# Mutations in a minibinder against a DUF4348 domain-containing protein

The target was a DUF4348 domain-containing protein from Prevotellaceae, possibly a single domain of it.

Target sequence: MTGKTTFYDFFKKFASDSCFQRKHILFPLKIIYEGYDYEETDSILHISKSDWIYTNFNDSIIDGQKIMLKVDTMTHTVILKGYDSGIYMKYLFKTDKRSWILFQIDDYSN

Starting minibinder sequence: MEALRFLERRYVEFGGVTFVLEEYRDEEAGEYVAKFYAENNPSIYASFRVKRRSRVMRVAKRILGLFRRHRIRLLR

Backbone model:
Amino acid sequence: MTGKTTFYDFFKKFASDSCFQRKHILFPLKIIYEGYDYEETDSILHISKSDWIYTNFNDSIIDGQKIMLKVDTMTHTVILKGYDSGIYMKYLFKTDKRSWILFQIDDYSN
Amino acid sequence: MEALRFLERRYVEFGGVTFVLEEYRDEEAGEYVAKFYAENNPSIYASFRVKRRSRVMRVAKRILGLFRRHRIRLLR
Repeated sequence: MTGKTTFYDFFKKFASDSCFQRKHILFPLKIIYEGYDYEETDSILHISKSDWIYTNFNDSIIDGQKIMLKVDTMTHTVILKGYDSGIYMKYLFKTDKRSWILFQIDDYSN
Repeated sequence: MEALRFLERRYVEFGGVTFVLEEYRDEEAGEYVAKFYAENNPSIYASFRVKRRSRVMRVAKRILGLFRRHRIRLLR
């Protein structure tokens, strides 16, 4: 209702404001990397608040790689995909009170 | 949480950082469970499961790549 931020408006601020970004992440943040083989399950990496490094989603280059960004407002997911690299990551958000919070990253990168 | 039986603790050197690899057996799931973290910063850790114990070190080495990709303060 009144006072609830749409995901798109939330993400615009999340993408560009380092203090706001860190305040809207559920720590410890889980990063999940799926196993390739039936004998290996998911690997789960946990990141604490103190280890988080601001990610500028408005930058077309991340870690030296050209990135395409897609915002999926239906699933509240931000997708990063490399143009000529194997980068493929999904940032998963959920509602938190009257706003949003990043609660998981799924890393499909090669 | 499932009951895990501790098996072994090993140390892995990478990029001037000592990592700790703790191995467990989950008899109910028929799997080996591992926790993998930097000795100097255990708040940064990963966990994984494998069906064969011989796979533990291979997966641990792959996780070093995840630490680097996500810009974790383990290496300069």

All structures and binding effects described here were computed, and only experiments could confirm them.

## R73->P

The binder mutation R73->P was predicted to be helpful, and this mutant became the running best. The loop arginine had hydrogen-bonded to the backbone of target S50, whereas proline only grazed target I53. Nearby, binder R71 gained hydrogen bonds to target T55 and the backbone of Y54. Proline restricts backbone motion, so it may have settled the loop in a useful shape.

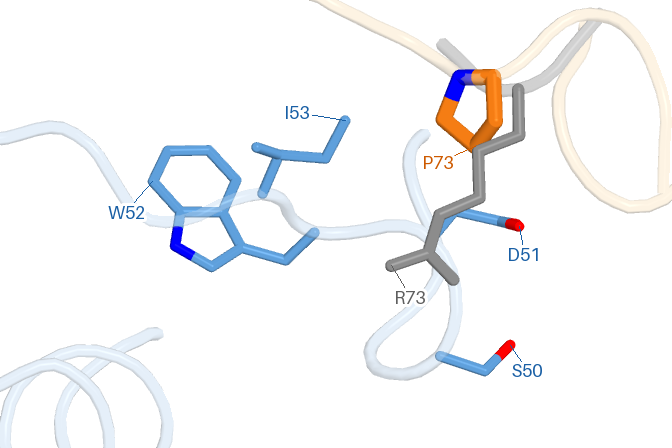
R73->P near target S50, D51, W52 and I53, with the old side chain gray, the new one orange and target residues blue. Only one of the repeated predictions is pictured each time, with dashes for its possible hydrogen bonds; some don't hold up in repeat predictions, and the text doesn't count them.

## A46->V

With A46->V, predicted affinity was essentially unchanged, and the running best kept alanine. In the binder's fourth strand, alanine had rested against target L45; the branched valine also reached S43 and I44. Binder helix contacts were both gained and lost, perhaps leaving no net benefit.

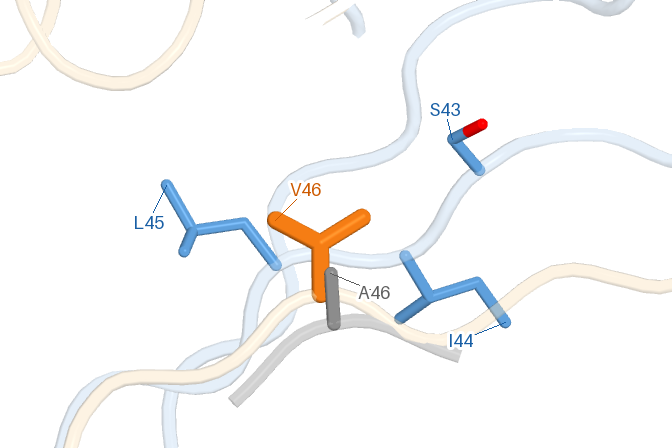
A46->V beside target S43, I44 and L45.

## R68->F and R69->H

Together, R68->F and R69->H were expected to reduce affinity sharply, and both were discarded. In the binder's helix, R68 had brushed target D63, while R69 had lain against M89, D107 and S109 and formed a salt bridge with D107. The mutant could not be placed reliably on the target. Removing two positive charges near aspartates was a plausible cause, though neither mutation could be blamed individually.

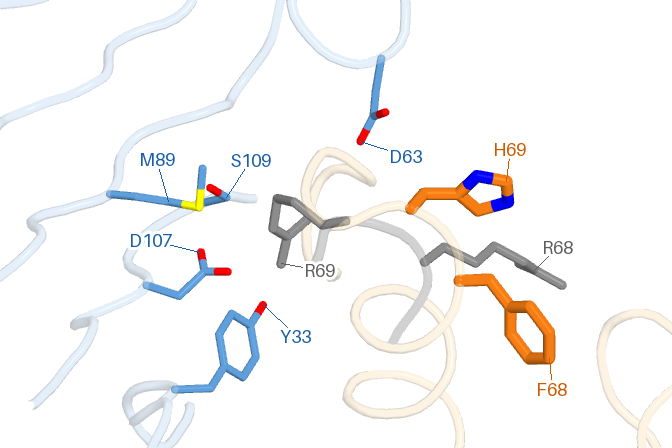
R68->F and R69->H overlaid on the earlier pose, near target Y33, D63, M89, D107 and S109.

## A46->V and S47->T

The modelled interaction got stronger with A46->V and S47->T, and both entered the running best. Valine again touched target S43, I44 and L45. Threonine kept serine's backbone hydrogen bonding with target I44 and added a hydrogen bond to target H46. Since valine alone had made little difference, the gain probably came from threonine or from the combination. Both residues branch at the beta carbon, a shape that suits strands.

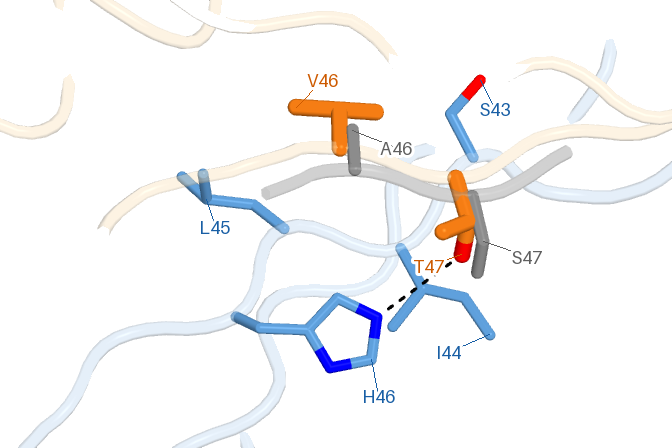
A46->V and S47->T alongside target S43, I44, L45 and H46.

## K51->L

K51->L was predicted to be harmless but offered no advantage, so lysine stayed. In the loop after the binder's strand, both residues lay against target E39 and hydrogen-bonded with it backbone to backbone. The positive charge appeared dispensable, even beside a glutamate.

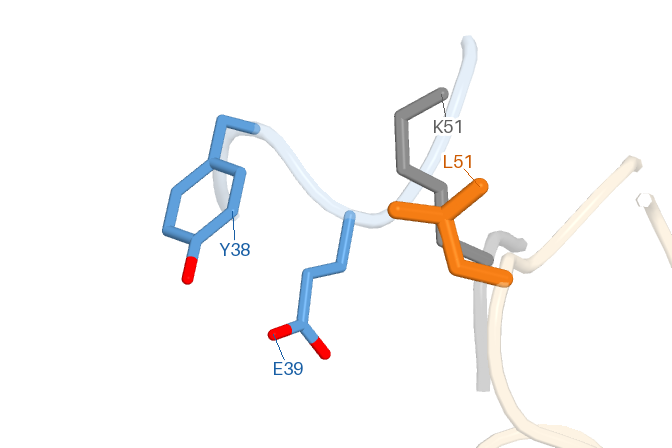
K51->L next to target Y38 and E39.

## R71->F

The R71->F mutant was predicted to bind more weakly and was set aside. The binder's loop arginine had only skimmed target I53 and Y54, while phenylalanine settled against D51 and I53. However, binder R68 lost its salt bridge to target D63, and binder R69 its hydrogen bond to target S109. The ring's new packing apparently did not repay those polar losses.

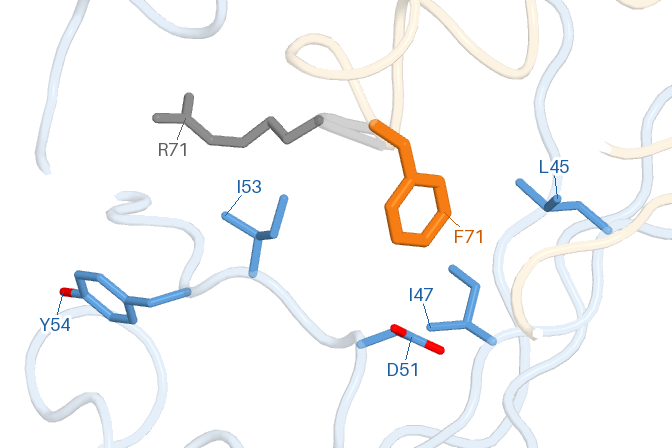
R71->F among target L45, I47, D51, I53 and Y54.

## I44->A and R49->S

Combining I44->A with R49->S was predicted to be very harmful, and the running best was retained. The binder's loop residue I44 had touched target D51, and its strand residue R49 had lain against target T41, held by backbone hydrogen bonds. No dependable bound arrangement emerged for the mutant, so neither the new contacts nor each mutation's share could be established.

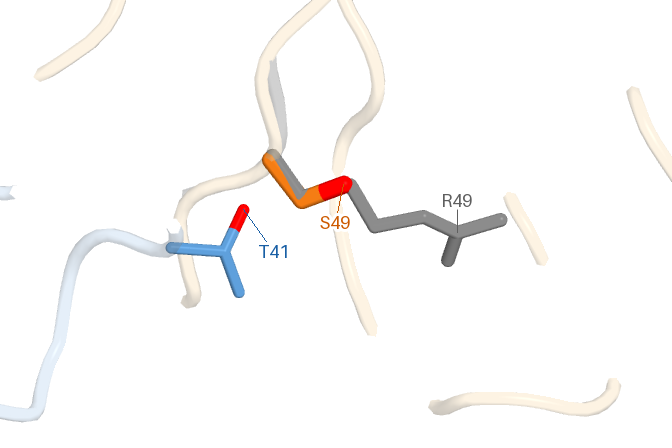
R49->S overlaid on the earlier pose, beside target T41.

## R62->M

R62->M made the modelled interaction much weaker and was rejected. From the binder's helix, arginine had rested against target Y33; methionine made only glancing contact with Y36 and E40. The bonds from binder R68 to target D63 and from binder R69 to target S109 also disappeared. Methionine is long and flexible but uncharged, which may have suited this acidic neighborhood poorly.

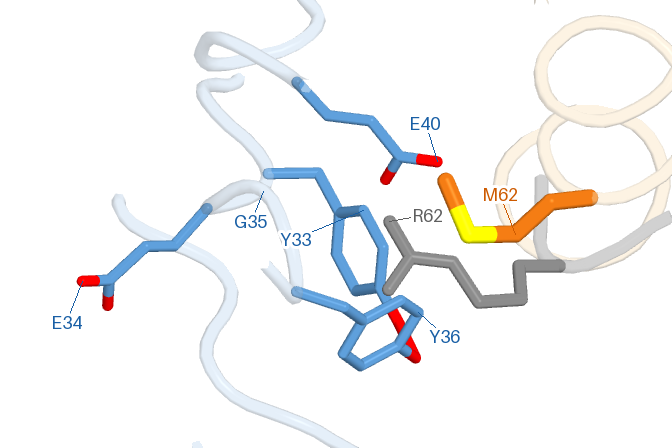
R62->M near target Y33, E34, G35, Y36 and E40.

## R69->Y and R71->F

A large drop in affinity was predicted for R69->Y with R71->F, and neither was kept. Binder R69 had supplied a salt bridge to target D107 and a hydrogen bond to S109, while binder R71 lightly touched target I53 and Y54. The mutant's position on the target was uncertain. R71->F alone had cost less, suggesting that tyrosine, which cannot form that salt bridge, added to the damage.

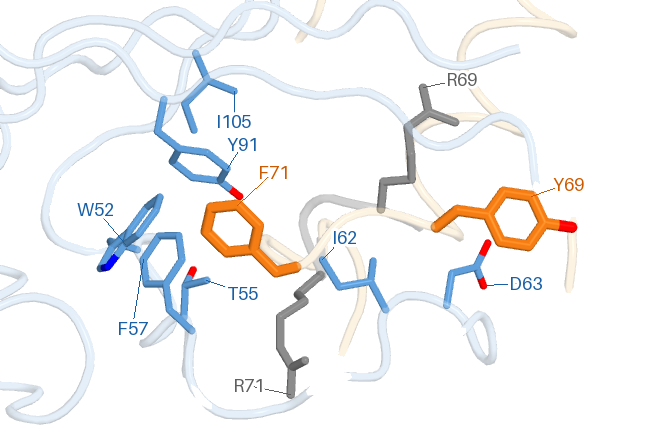
R69->Y and R71->F overlaid on the earlier pose, with target W52, T55, F57, I62, D63, Y91 and I105.

## Y45->L

Y45->L was expected to reduce affinity, so tyrosine remained. This binder strand residue had lain against target H46 and paired with its backbone, but leucine held no consistent contact. Binder T47 also lost its backbone pairing with target I44, and binder S43 and I44 let go of target D51. The aromatic ring may have helped keep the two strands aligned.

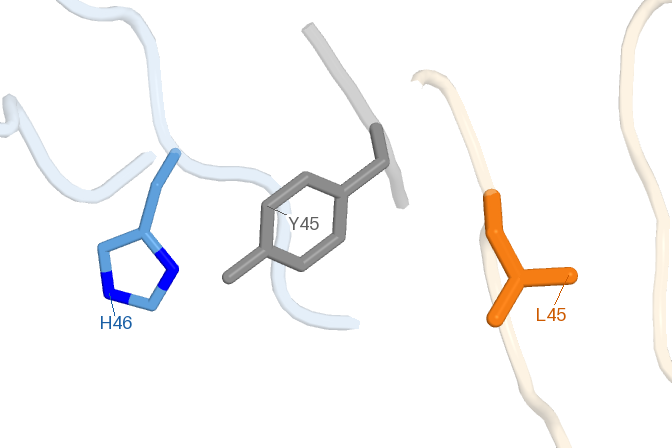
Y45->L opposite target H46.

## K51->R

Predicted binding hardly moved with K51->R, and the running best stood. Arginine reproduced lysine's packing and backbone hydrogen bonding with target E39. Three different side chains had now behaved alike, suggesting that this binder position worked mainly through its backbone.

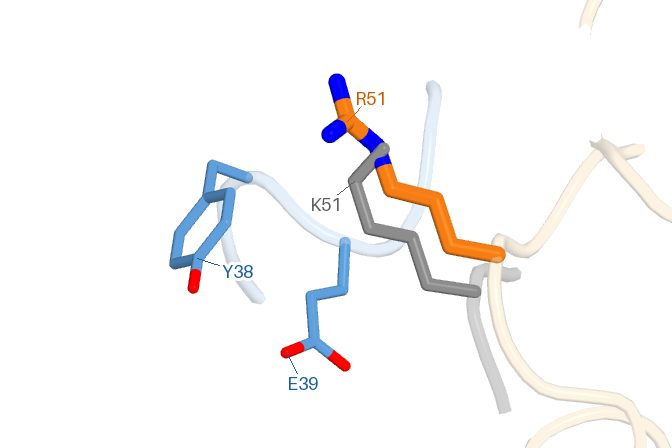
K51->R beside target Y38 and E39.

## Y45->T

The Y45->T mutant was predicted to bind far more weakly and was dropped. Where binder Y45 had packed and paired with target H46, no trustworthy complex was obtained with threonine. A strand-favoring residue was apparently not enough; like leucine, threonine lacked the broad ring that could lie against histidine.

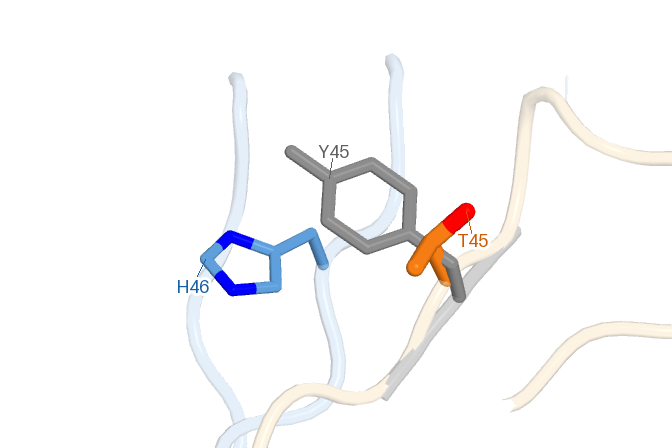
Y45->T overlaid on the earlier pose, next to target H46.

## R49->A

R49->A was expected to enhance affinity greatly, and it joined the running best. Alanine preserved the binder strand's backbone hydrogen bonds to target T41 while giving up arginine's packing there. The binder repositioned, and its helix gained contacts from R62 to target Y36, F67 to target Y33 and H70 to target G86, though some other packing was lost. Removing the long side chain may have allowed a better fit. Smallness was no guarantee, however, since serine here had fared badly alongside I44->A.

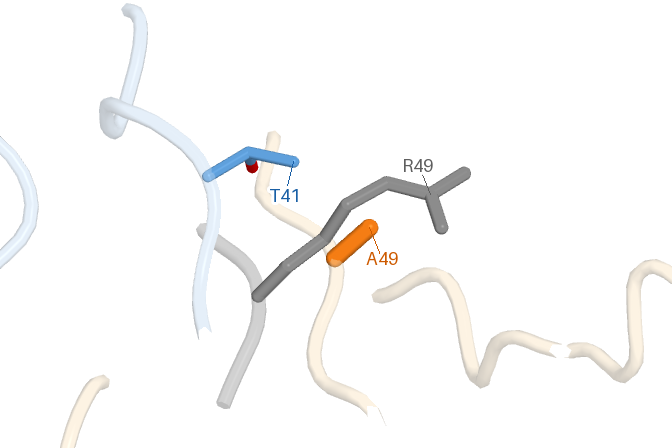
R49->A facing target T41.

## R55->E

The charge reversal R55->E was predicted to be severely harmful and was not adopted. The binder's helix arginine had formed salt bridges with target D37 and E39. Glutamate found no lasting partner, and the binder moved, losing the contacts from its F67 to target Y33 and its H70 to target G86. Repulsion from the target's acidic loop was the likely explanation.

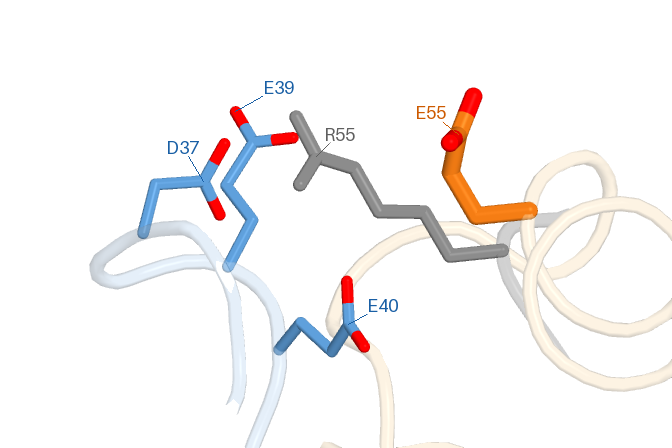
R55->E near target D37, E39 and E40.

## T47->L

With T47->L, the modelled interaction became far weaker, and threonine was retained. Binder T47 had paired with the backbone of target I44 and hydrogen-bonded to H46, whereas the mutant had no well-defined binding mode. Leucine is bulkier than serine or threonine and lacks their hydroxyl, and either difference could have disturbed the strand pairing.

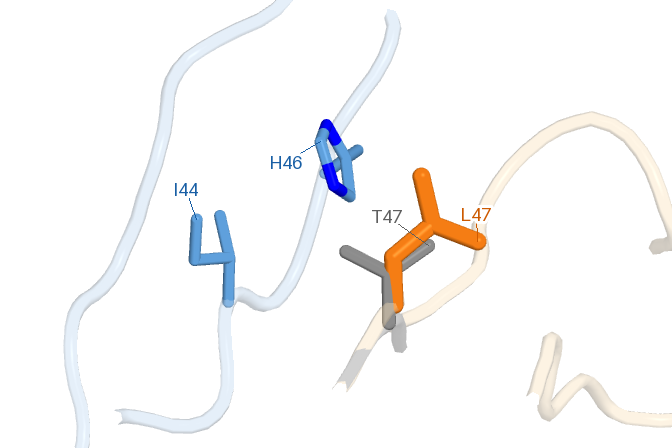
T47->L overlaid on the earlier pose, beside target I44 and H46.

## R69->T

R69->T was expected to reduce affinity substantially, so arginine stayed. By this stage binder R69 only grazed target N110, and threonine had no persistent contact. The binder shifted, separating its F67 from target Y33 and L45 and its I63 from target S43. The faint original contact did not explain so large an effect, although a beta-branched residue may have unsettled the helix.

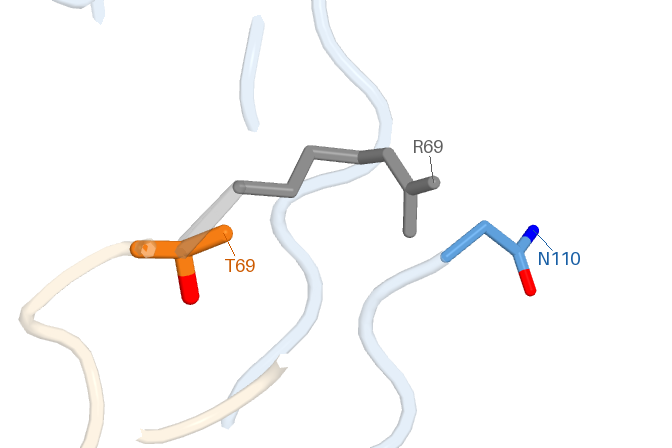
R69->T near target N110.

## I44->A

On its own, I44->A was predicted to be helpful and was carried into the running best. The binder's loop isoleucine had touched target L45 and D51. Alanine kept the D51 contact and added a hydrogen bond to it through the binder backbone, perhaps because the smaller side chain allowed a closer approach. Binder R71 also gained a salt bridge to target D63. This cast suspicion on R49->S in the earlier double mutant, although the backgrounds differed.

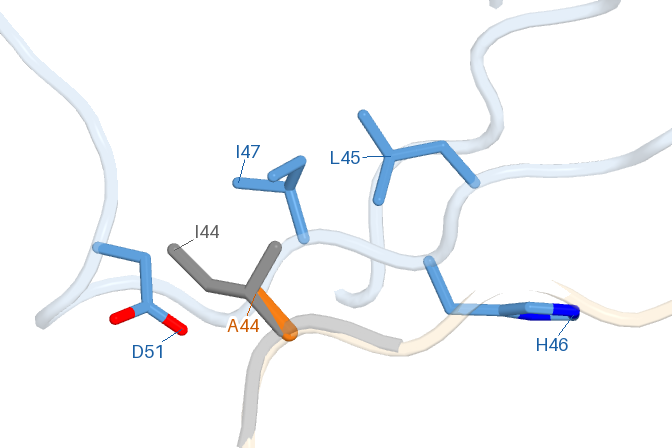
I44->A among target L45, H46, I47 and D51.

## The final design

The best design overall carried I44->A, A46->V, S47->T, R49->A and R73->P. It was predicted to bind far more tightly than the starting design, with a confidently modelled interface.

Final sequence: MEALRFLERRYVEFGGVTFVLEEYRDEEAGEYVAKFYAENNPSAYVTFAVKRRSRVMRVAKRILGLFRRHRIPLLR

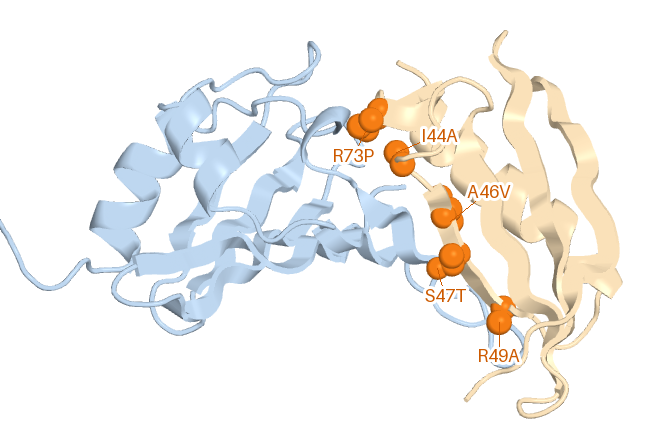
The final complex, with the target pale blue, the binder pale orange and side chains differing from the start shown as orange spheres.

## What the predictions favor

The predictions favored a binder that pairs a strand with the target's backbone: binder 45 with target H46, 47 with I44, 49 with T41 and 51 with E39. Along this stretch of the binder, they preferred tyrosine at 45, a small hydroxyl-bearing residue such as threonine at 47, and alanine at 49. Position 46 accepted alanine or valine, and 51 accepted lysine, arginine or leucine. In the flanking loops, alanine at 44 and proline at 73 were favored.

The binder's helix supplied charge and packing. In the final model, binder R55 bridged to target D37, E39 and E40, and binder R62 to E40. Binder I63, L66 and F67 covered target Y33, though these positions were never varied. Binder R69 hydrogen-bonded to the backbone of target N110, and R71, in the following loop, paired with target D63.

The predictions argued against a negative charge at binder position 55, against the uncharged replacements tried for arginine at 62, 69 and 71, against leucine or threonine at 45, and against leucine at 47. Extra hydrophobic contact did not by itself improve modelled binding, which appeared to depend on well-aligned strands and on positive side chains facing the target's acidic patches.